How does an antibody grip a surface where exposed isoleucines lie among lysines and glutamates? This site on a bacterial aspartate dehydrogenase mixes greasy side chains, charges and open backbone across its strands and loops, so a binder has to cover nonpolar surface without stranding polar groups away from water. All structures and binding effects here are model predictions, and experiments might show otherwise.

Target: MFGKKTVQKASYDKENQIPILKCSICNGERVAGFKNIHTGKFEEVMFIKTERDLEEFKAKYGVETIGKEY

Starting antibody Fv: VH: EVKLLESGPGLVAPSESLSITCTISGFSLTDYAVSWIRQPPGKGLEWLGVITGKGKTYFNSLFKSRLSITRDNSKSQVFLEMDSLQTDDTAMYYCAKSIAITIIDYWGQGTSVTVSS VL: EIVMTQSPKFMSTSIGDRVNITCKATQNVKKLVTWYQQKPGQSPQALIFLANLLNTGVPARFTGSGSGTDFTLTINNVKSEDLADYFCLQGNSNPLTFGSGTKLEIK

Folding the sequences together gives this model.
């Protein structure tokens, strides 16, 4: 039952990356992903069009705290 | 949803040992590091050490010889042990979750420890 | 170990003011500085990660800047609920070290 209808968990480098929501001031687009805390390199993962998209991202990766960058 | 709760003895006699338990919920100890921090009365915060998701420990060298950090993943608990307490070890003791290894995002409420005869 | 020198130690300000709080590191800590707010009787709450990334849920009037050794937390349009202690943490080098703190009072 749950395997097909549940959010499948994914992983990231929890030691060296922090979840980030990048917000474009120019067009309002939001992209969720992960920033390396040492290099600053950002890996885009998911476009966020709605609040539900953000909640899906949080659930998929098991994250609660997200940093915001514009 | 993330919570950390410290439980300690309150009062410890000089030269004795301190044991504090941090009980966590809302995250897995195998995913995120937990740090221990203390704040002596009227003083700044001092980082004591950390246990990582993989179980590796790192300590502040000032305390390394008298600290032990362990965990029980099945009980969602992290343990701080500190030996040979003196009166200047009196402080509020916190456990805290990291969002990344050296970046703390959630703190427990703290538990007060007084070292006195 | 890296010493984080924080200033001012005390600040008395009025609602609507702009406040700057600084931390200076004795060595380069890149951007690995986190800012915290601790209201009376509460545990610390994270405001800013990696020098300038706003923790989601924190009001946008809080901003952070800097890299290397000099870091600033700015509070724009101060509100009565901003009465708190503020401090930084460097996460670049063991041991992790905290700034000495700034007590913000509202007139």
């Amino acid at each position: 039952m749950f395997g097909k209808k549940t959010v499948q968990k994914a992983s990231y480098d929890k030691e060296n990356q922090i979840p980030i929501l990048k917000c474009s001031i120019c067009n309002g687009e939001r992209v969720a992903g992960f920033k390396n805390i040492h290099t600053g390199k950002f890996e885009e993962v998911m476009f966020i069009k709605t609040e539900r998209d953000l909640e899906e991202f949080k659930a998929k990766y098991g994250v609660e705290t997200i940093g915001k960058e514009y | 949803e993330v919570k950390l709760l410290e439980s300690g003895p309150g009062l410890v006699a000089p030269s004795e040992s301190l044991s504090i338990t941090c009980t966590i919920s809302g995250f897995s100890l195998t995913d995120y590091a937990v740090s221990w921090i203390r704040q002596p009365p009227g003083k700044g915060l001092e980082w004591l050490g950390v246990i990582t998701g993989k179980g590796k420990t790192y300590f502040n060298s000032l305390f390394k010889s008298r600290l032990s950090i362990t965990r029980d993943n099945s009980k969602s608990q992290v343990f701080l042990e500190m030996d040979s307490l003196q009166t200047d070890d009196t402080a509020m003791y916190y456990c805290a979750k990291s969002i990344a290894i050296t970046i703390i995002d959630y703190w427990g409420q703290g538990t007060s420890v007084t070292v006195s005869s | 170990e890296i010493v984080m020198t924080q200033s001012p130690k005390f600040m008395s300000t009025s609602i609507g003011d702009r406040v700057n709080i600084t931390c200076k590191a004795t060595q380069n800590v890149k951007k690995l500085v986190t800012w915290y707010q601790q209201k009376p009787g509460q545990s610390p709450q994270a405001l800013i990660f990696l020098a300038n990334l706003l923790n989601t849920g924190v009001p946008a009037r809080f901003t952070g800047s800097g890299s290397g050794t000099d870091f600033t937390l700015t509070i724009n349009n101060v509100k009565s609920e901003d009465l708190a202690d503020y401090f930084c943490l460097q996460g670049n080098s063991n041991p992790l070290t905290f700034g000495s703190g700034t007590k913000l009072e509202i007139k």

Numbering runs sequentially along each chain, without an antibody scheme. At the start, CDR-H3 reaches target Glu15, Ile18, Ile37 and Thr65, while CDR-L2 bonds to the backbone of target Ile66 and Lys68. Each round mutates the baseline, the best design so far, and is compared with it.

Round 1. What does heavy-chain Y32T+I103L do in CDR-H1 and CDR-H3?

Prediction: The pair is strongly deleterious. Heavy-chain Tyr32 hydrogen-bonds to target Tyr12 and the Gly62 backbone and rests on Lys14, while heavy-chain Ile103 covers target Ile37. The variant cannot be placed reliably, so its contacts are unknown, and neither mutation can be blamed alone.

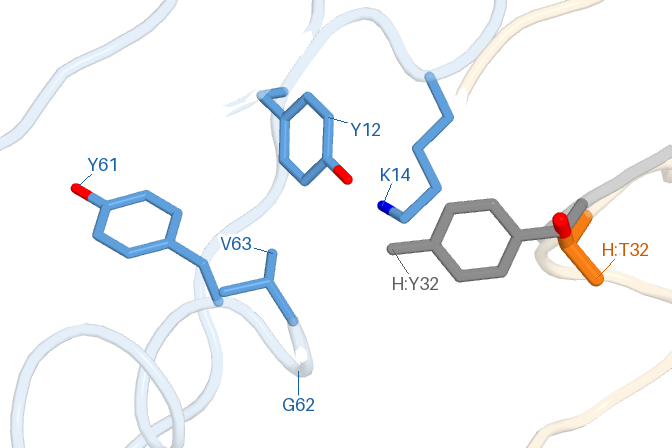
Heavy-chain Y32T, overlaid on the earlier pose near target Tyr12, Lys14 and Gly62, with the old side chain gray, the new orange and target residues blue. Here and below, any dashes link polar atoms that lie close in one sampled model; a bond that most other predictions lack is treated as absent in the text.

Round 2. How does light-chain N94Y fare in CDR-L3?

Prediction: It is beneficial and enters the baseline. Neither asparagine nor tyrosine touches the target steadily, and heavy-chain Tyr32 loses its bond to the target Gly62 backbone. The contacts do not explain the gain.

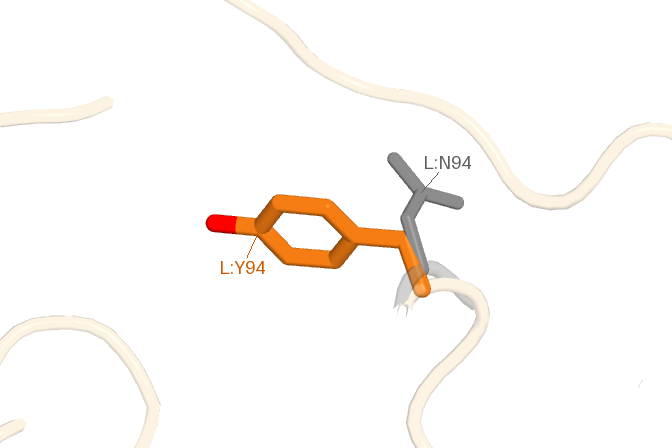
Light-chain N94Y, with no target residue near enough to draw.

Round 3. Does moving a branch point matter in heavy-chain I99L?

Prediction: The mutation is neutral and is not kept. Either isomer in this CDR-H3 position lies against target Ile18, Pro19 and Thr65, suggesting some freedom of shape. Nearby, light-chain Leu50 replaces Phe49 against target Ile18.

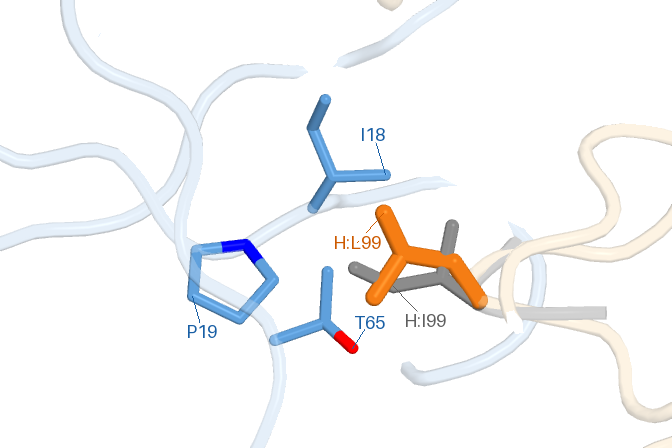
Heavy-chain I99L with target Ile18, Pro19 and Thr65.

Round 4. What follows from light-chain K30G+L32Q in CDR-L1?

Prediction: The effect is deleterious. Glycine gives up the lysine's glancing touch on target His38, and glutamine exchanges the leucine's packing on target Ile37 for a hydrogen bond to its backbone. Nonpolar cover may be worth more than that bond, though glycine could also loosen the loop.

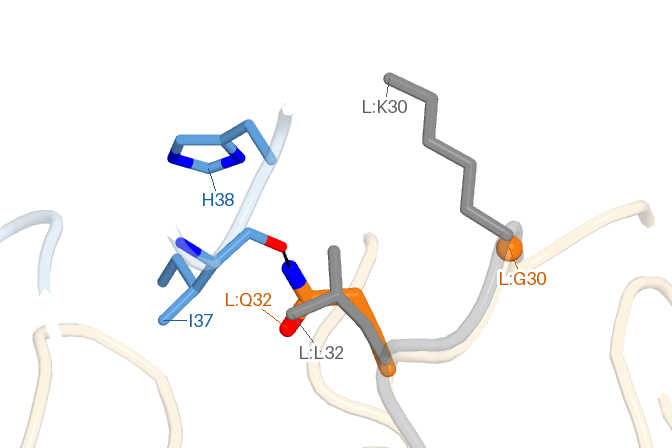
Light-chain K30G+L32Q with target Ile37 and His38.

Round 5. What happens with heavy-chain A100Q in CDR-H3?

Prediction: Glutamine is deleterious. Alanine touches only target Ile37, whereas glutamine also reaches Ile18 and Glu15 and bonds to the Glu15 backbone. Heavy-chain Lys54 gains a salt bridge to that glutamate, but heavy-chain Ile101 loses its backbone-to-backbone bond with it. The additions apparently fail to repay that loss.

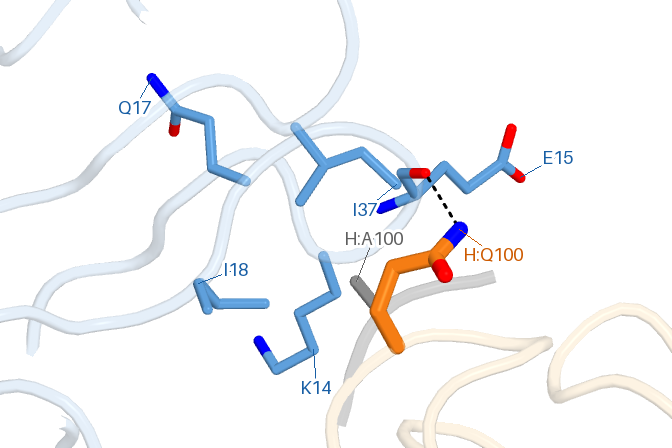
Heavy-chain A100Q with target Glu15, Ile18 and Ile37.

Round 6. How does CDR-H3 respond to heavy-chain A100Y+D105L?

Prediction: Together they are strongly deleterious. A large ring replaces the methyl beside target Ile37, and leucine cannot make the aspartate's hydrogen bond to target Thr65. Crowding and a missing bond are plausible causes, but no dependable pose emerges to show either.

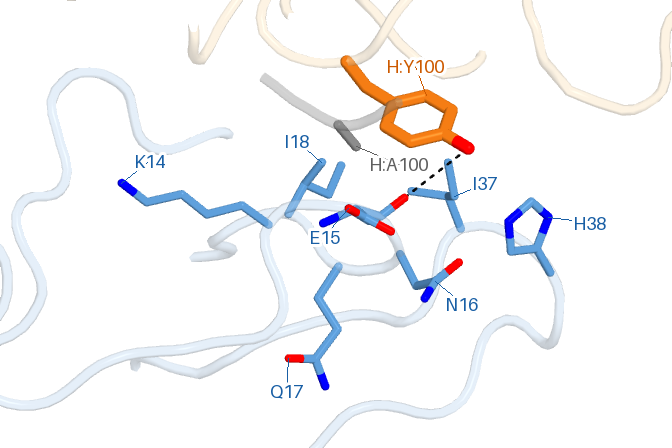
Heavy-chain A100Y with target Glu15, Ile18, Ile37 and His38.

Round 7. What about heavy-chain I99M+A100D?

Prediction: This pair is strongly deleterious, and where it sits is uncertain. The original residues meet target Ile18, Pro19, Thr65 and Ile37. Burying a carboxylate on that largely nonpolar surface would probably be costly, but the flexible methionine may contribute too.

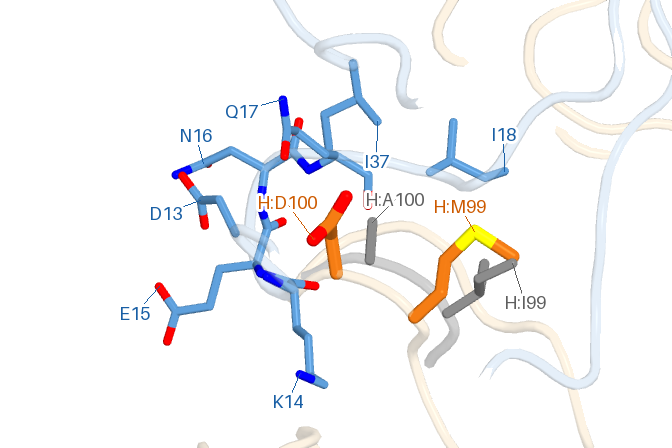
Heavy-chain I99M+A100D, overlaid on the earlier pose near target Glu15, Ile18 and Ile37.

Round 8. What does light-chain L53M+L54I do in CDR-L2?

Prediction: The result is neutral, so the baseline stands. Methionine keeps the leucine's contacts with target Ile20 and Glu69 and adds Lys35. Light-chain position 54 still bonds to target Lys68 through backbone atoms, which either residue supplies.

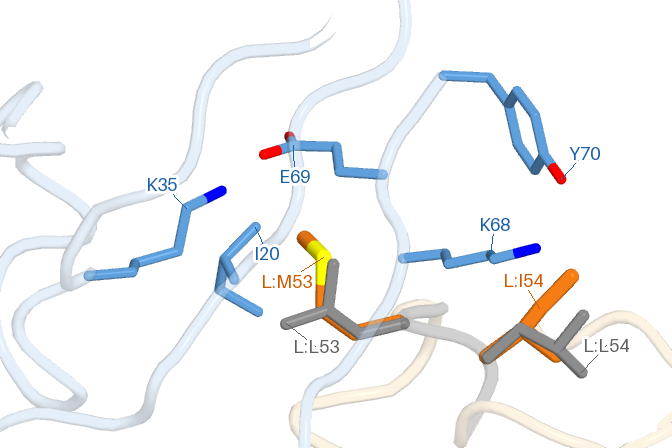
Light-chain L53M+L54I with target Ile20, Lys35, Lys68 and Glu69.

Round 9. How does heavy-chain A100P + light-chain L53F fare?

Prediction: The combination is deleterious. Proline keeps target Ile37 and adds Glu15 through Ile18, while phenylalanine keeps target Ile20 and Glu69 and adds Lys35, Gly67 and Lys68. However, heavy-chain Ile99 leaves target Pro19, and heavy-chain Ile101 again loses its backbone bond to target Glu15. The echo of round 5 suggests a displaced CDR-H3, although neither mutation is tested alone.

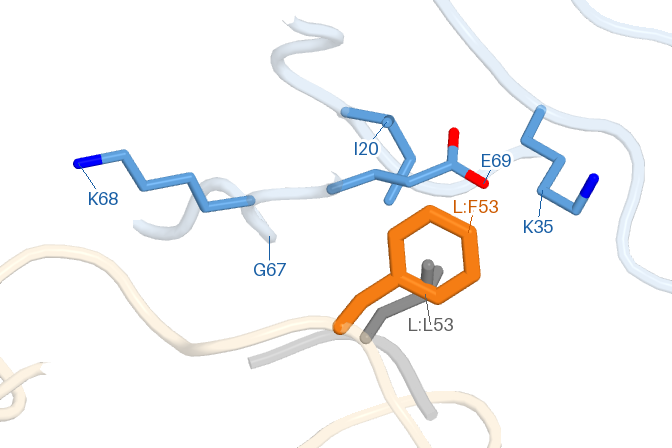
Light-chain L53F with target Ile20, Lys35 and Gly67 through Glu69.

Round 10. What is the effect of heavy-chain I103E?

Prediction: It is strongly deleterious. Isoleucine lies against target Ile37, and with glutamate the complex has no trustworthy arrangement. A charge is probably a poor partner for that hydrocarbon, which cannot replace the water a carboxylate must shed.

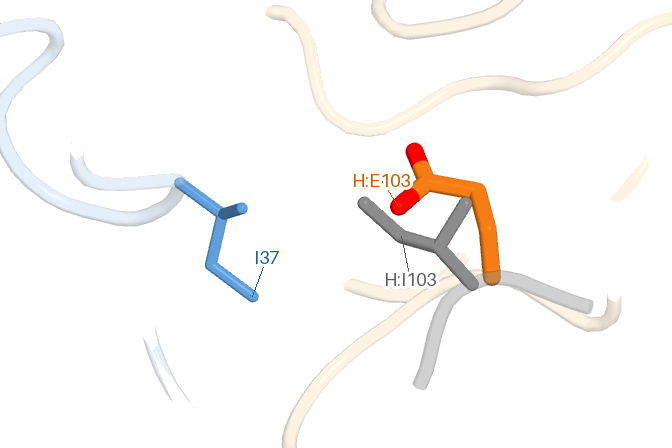
Heavy-chain I103E, overlaid on the earlier pose beside target Ile37.

Round 11. What does heavy-chain D105L do by itself?

Prediction: Alone, it is deleterious. Leucine still touches target Thr65 but drops the hydrogen bond. Heavy-chain Ile99 slips off target Pro19 and Thr65, and light-chain Leu54 loses its backbone bond to target Lys68, although heavy-chain Lys54 gains a salt bridge to target Glu15. The aspartate thus seems to help seat both chains. Round 6 falls further from the same baseline, implying that A100Y adds damage there.

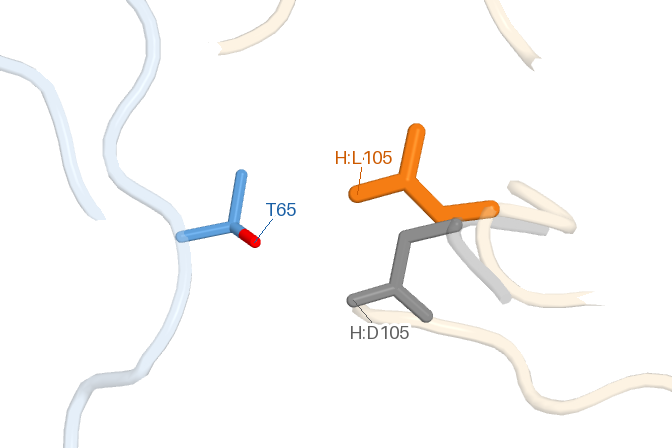
Heavy-chain D105L with target Thr65.

Round 12. What comes of heavy-chain T102F in CDR-H3?

Prediction: The mutation is deleterious. Threonine only grazes target Ile37, while phenylalanine settles against target His38. No other contact changes, leaving the cause unclear.

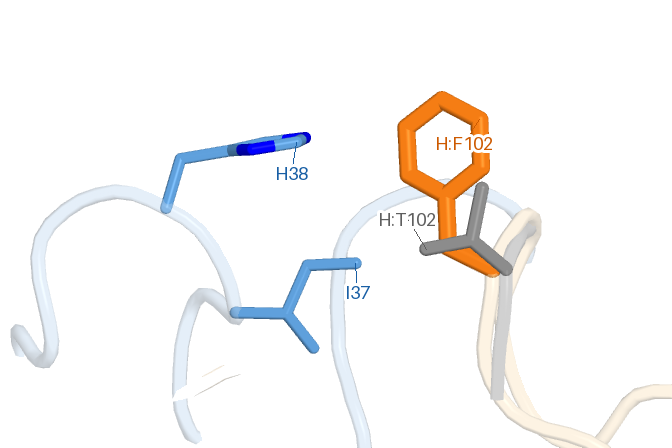
Heavy-chain T102F with target Ile37 and His38.

Round 13. How does CDR-L2 take light-chain L50D?

Prediction: Aspartate is deleterious. It forms a salt bridge with target Lys35 but gives up the leucine's contact with target Ile37, which heavy-chain Ala100 also loses. An ion pair competing with water likely returns less than that hydrophobic packing.

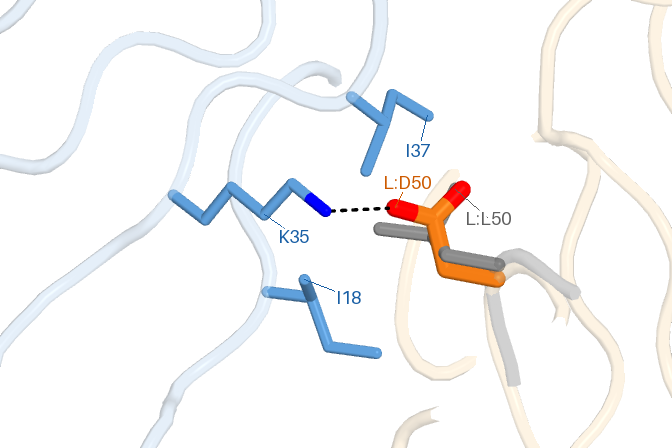
Light-chain L50D with target Ile18, Lys35 and Ile37.

Round 14. Does moving a branch point matter in light-chain L53I?

Prediction: The mutation is beneficial and is carried forward. Isoleucine retains target Ile20 and Glu69 and adds Lys35, Gly67 and Lys68. Light-chain Leu50 gains target Lys35 and takes over target Ile18 from light-chain Phe49. Branching nearer the backbone may fit these strands more snugly. Phenylalanine reaches the same residues in round 9, but the accompanying proline obscures its worth.

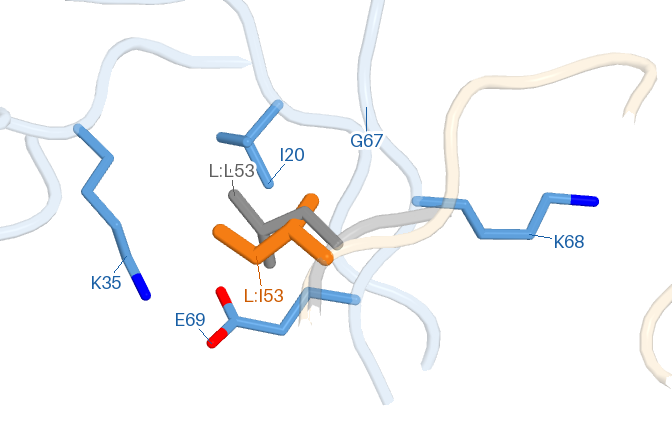
Light-chain L53I with target Ile20, Lys35 and Gly67 through Glu69.

Round 15. What happens with heavy-chain A100H?

Prediction: Histidine is strongly deleterious. It keeps the alanine's contact with target Ile37, touches Glu15 and bonds to its backbone. Meanwhile heavy-chain Ile101 loses both its bond and its packing with target Glu15, and heavy-chain Ile103 leaves target Ile37. Once more, a larger residue here appears to dislodge its neighbors.

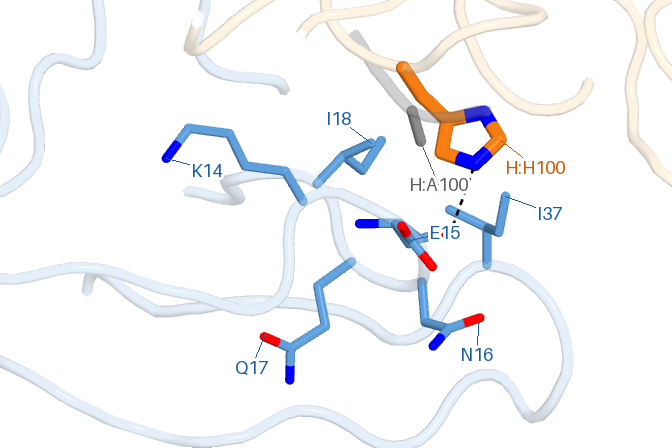
Heavy-chain A100H with target Glu15, Ile18 and Ile37.

Round 16. What results from heavy-chain Y106F + light-chain I53W?

Prediction: The outcome is strongly deleterious. In this baseline the CDR-H3 tyrosine hydrogen-bonds to target Thr65, whereas phenylalanine, lacking the hydroxyl, rests on target Glu64. Tryptophan keeps the isoleucine's contacts except target Gly67, and light-chain Leu50 loses target Ile18 and Lys35. Light-chain Phe49 returns to target Ile18 and heavy-chain Tyr32 to the target Gly62 backbone. The missing hydroxyl, the bulky indole or both could be responsible.

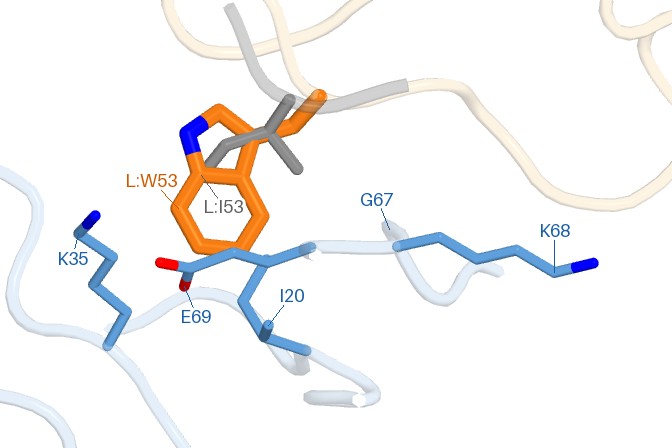
Light-chain I53W with target Ile20, Lys35 and Gly67 through Glu69.

Round 17. What does heavy-chain Y32F+Y58H do in CDR-H1 and CDR-H2?

Prediction: The pair is beneficial and joins the baseline. Phenylalanine stays against target Lys14 without the tyrosine's hydrogen bond to target Tyr12, so that bond seems dispensable. Heavy-chain position 58 has no lasting target contact before or after. The contacts do not account for the gain, and neither mutation can claim it alone.

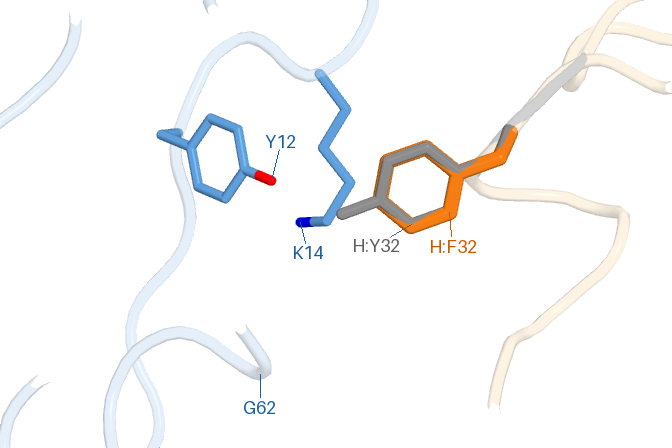
Heavy-chain Y32F with target Tyr12, Lys14 and Gly62.

The best design carries heavy-chain Y32F+Y58H and light-chain L53I+N94Y. It is predicted to be far better than the start, with a confidently modelled interface.

Final design: VH: EVKLLESGPGLVAPSESLSITCTISGFSLTDFAVSWIRQPPGKGLEWLGVITGKGKTHFNSLFKSRLSITRDNSKSQVFLEMDSLQTDDTAMYYCAKSIAITIIDYWGQGTSVTVSS VL: EIVMTQSPKFMSTSIGDRVNITCKATQNVKKLVTWYQQKPGQSPQALIFLANILNTGVPARFTGSGSGTDFTLTINNVKSEDLADYFCLQGNSYPLTFGSGTKLEIK

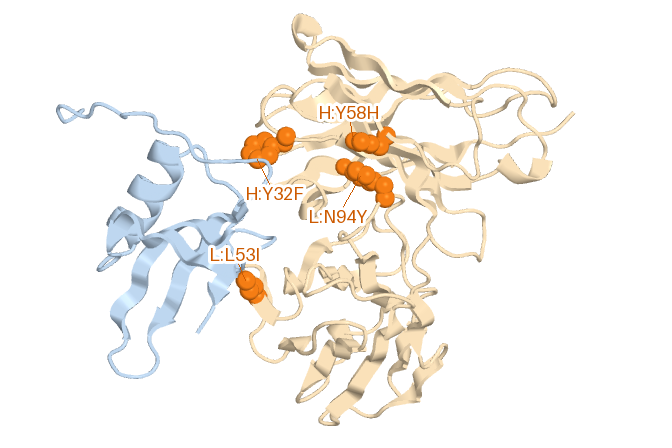
The final complex, target pale blue and binder pale orange, with side chains that differ from the start as orange spheres.

What, then, does this target want? The predictions favor nonpolar cover for target Ile18, Pro19 and Ile37, supplied by heavy-chain Ile99 (or leucine) and Ile103 and by light-chain Leu32 and Leu50. They favor a small alanine at heavy-chain 100, leaving its neighbor Ile101 bonded to the target Glu15 backbone. Isoleucine suits light-chain 53, beside the bonds from light-chain 54 and 56 to the backbone of target Lys68 and Ile66. Target Thr65 takes hydrogen bonds from heavy-chain Asp105 and Tyr106, with firmer evidence for the aspartate, and an aromatic ring at heavy-chain 32 seems to suit target Lys14.

The predictions disfavor charges beside target Ile37, larger residues at heavy-chain 100, phenylalanine at heavy-chain 102, and new contacts bought at the expense of existing backbone hydrogen bonds around target Glu15 and Lys68.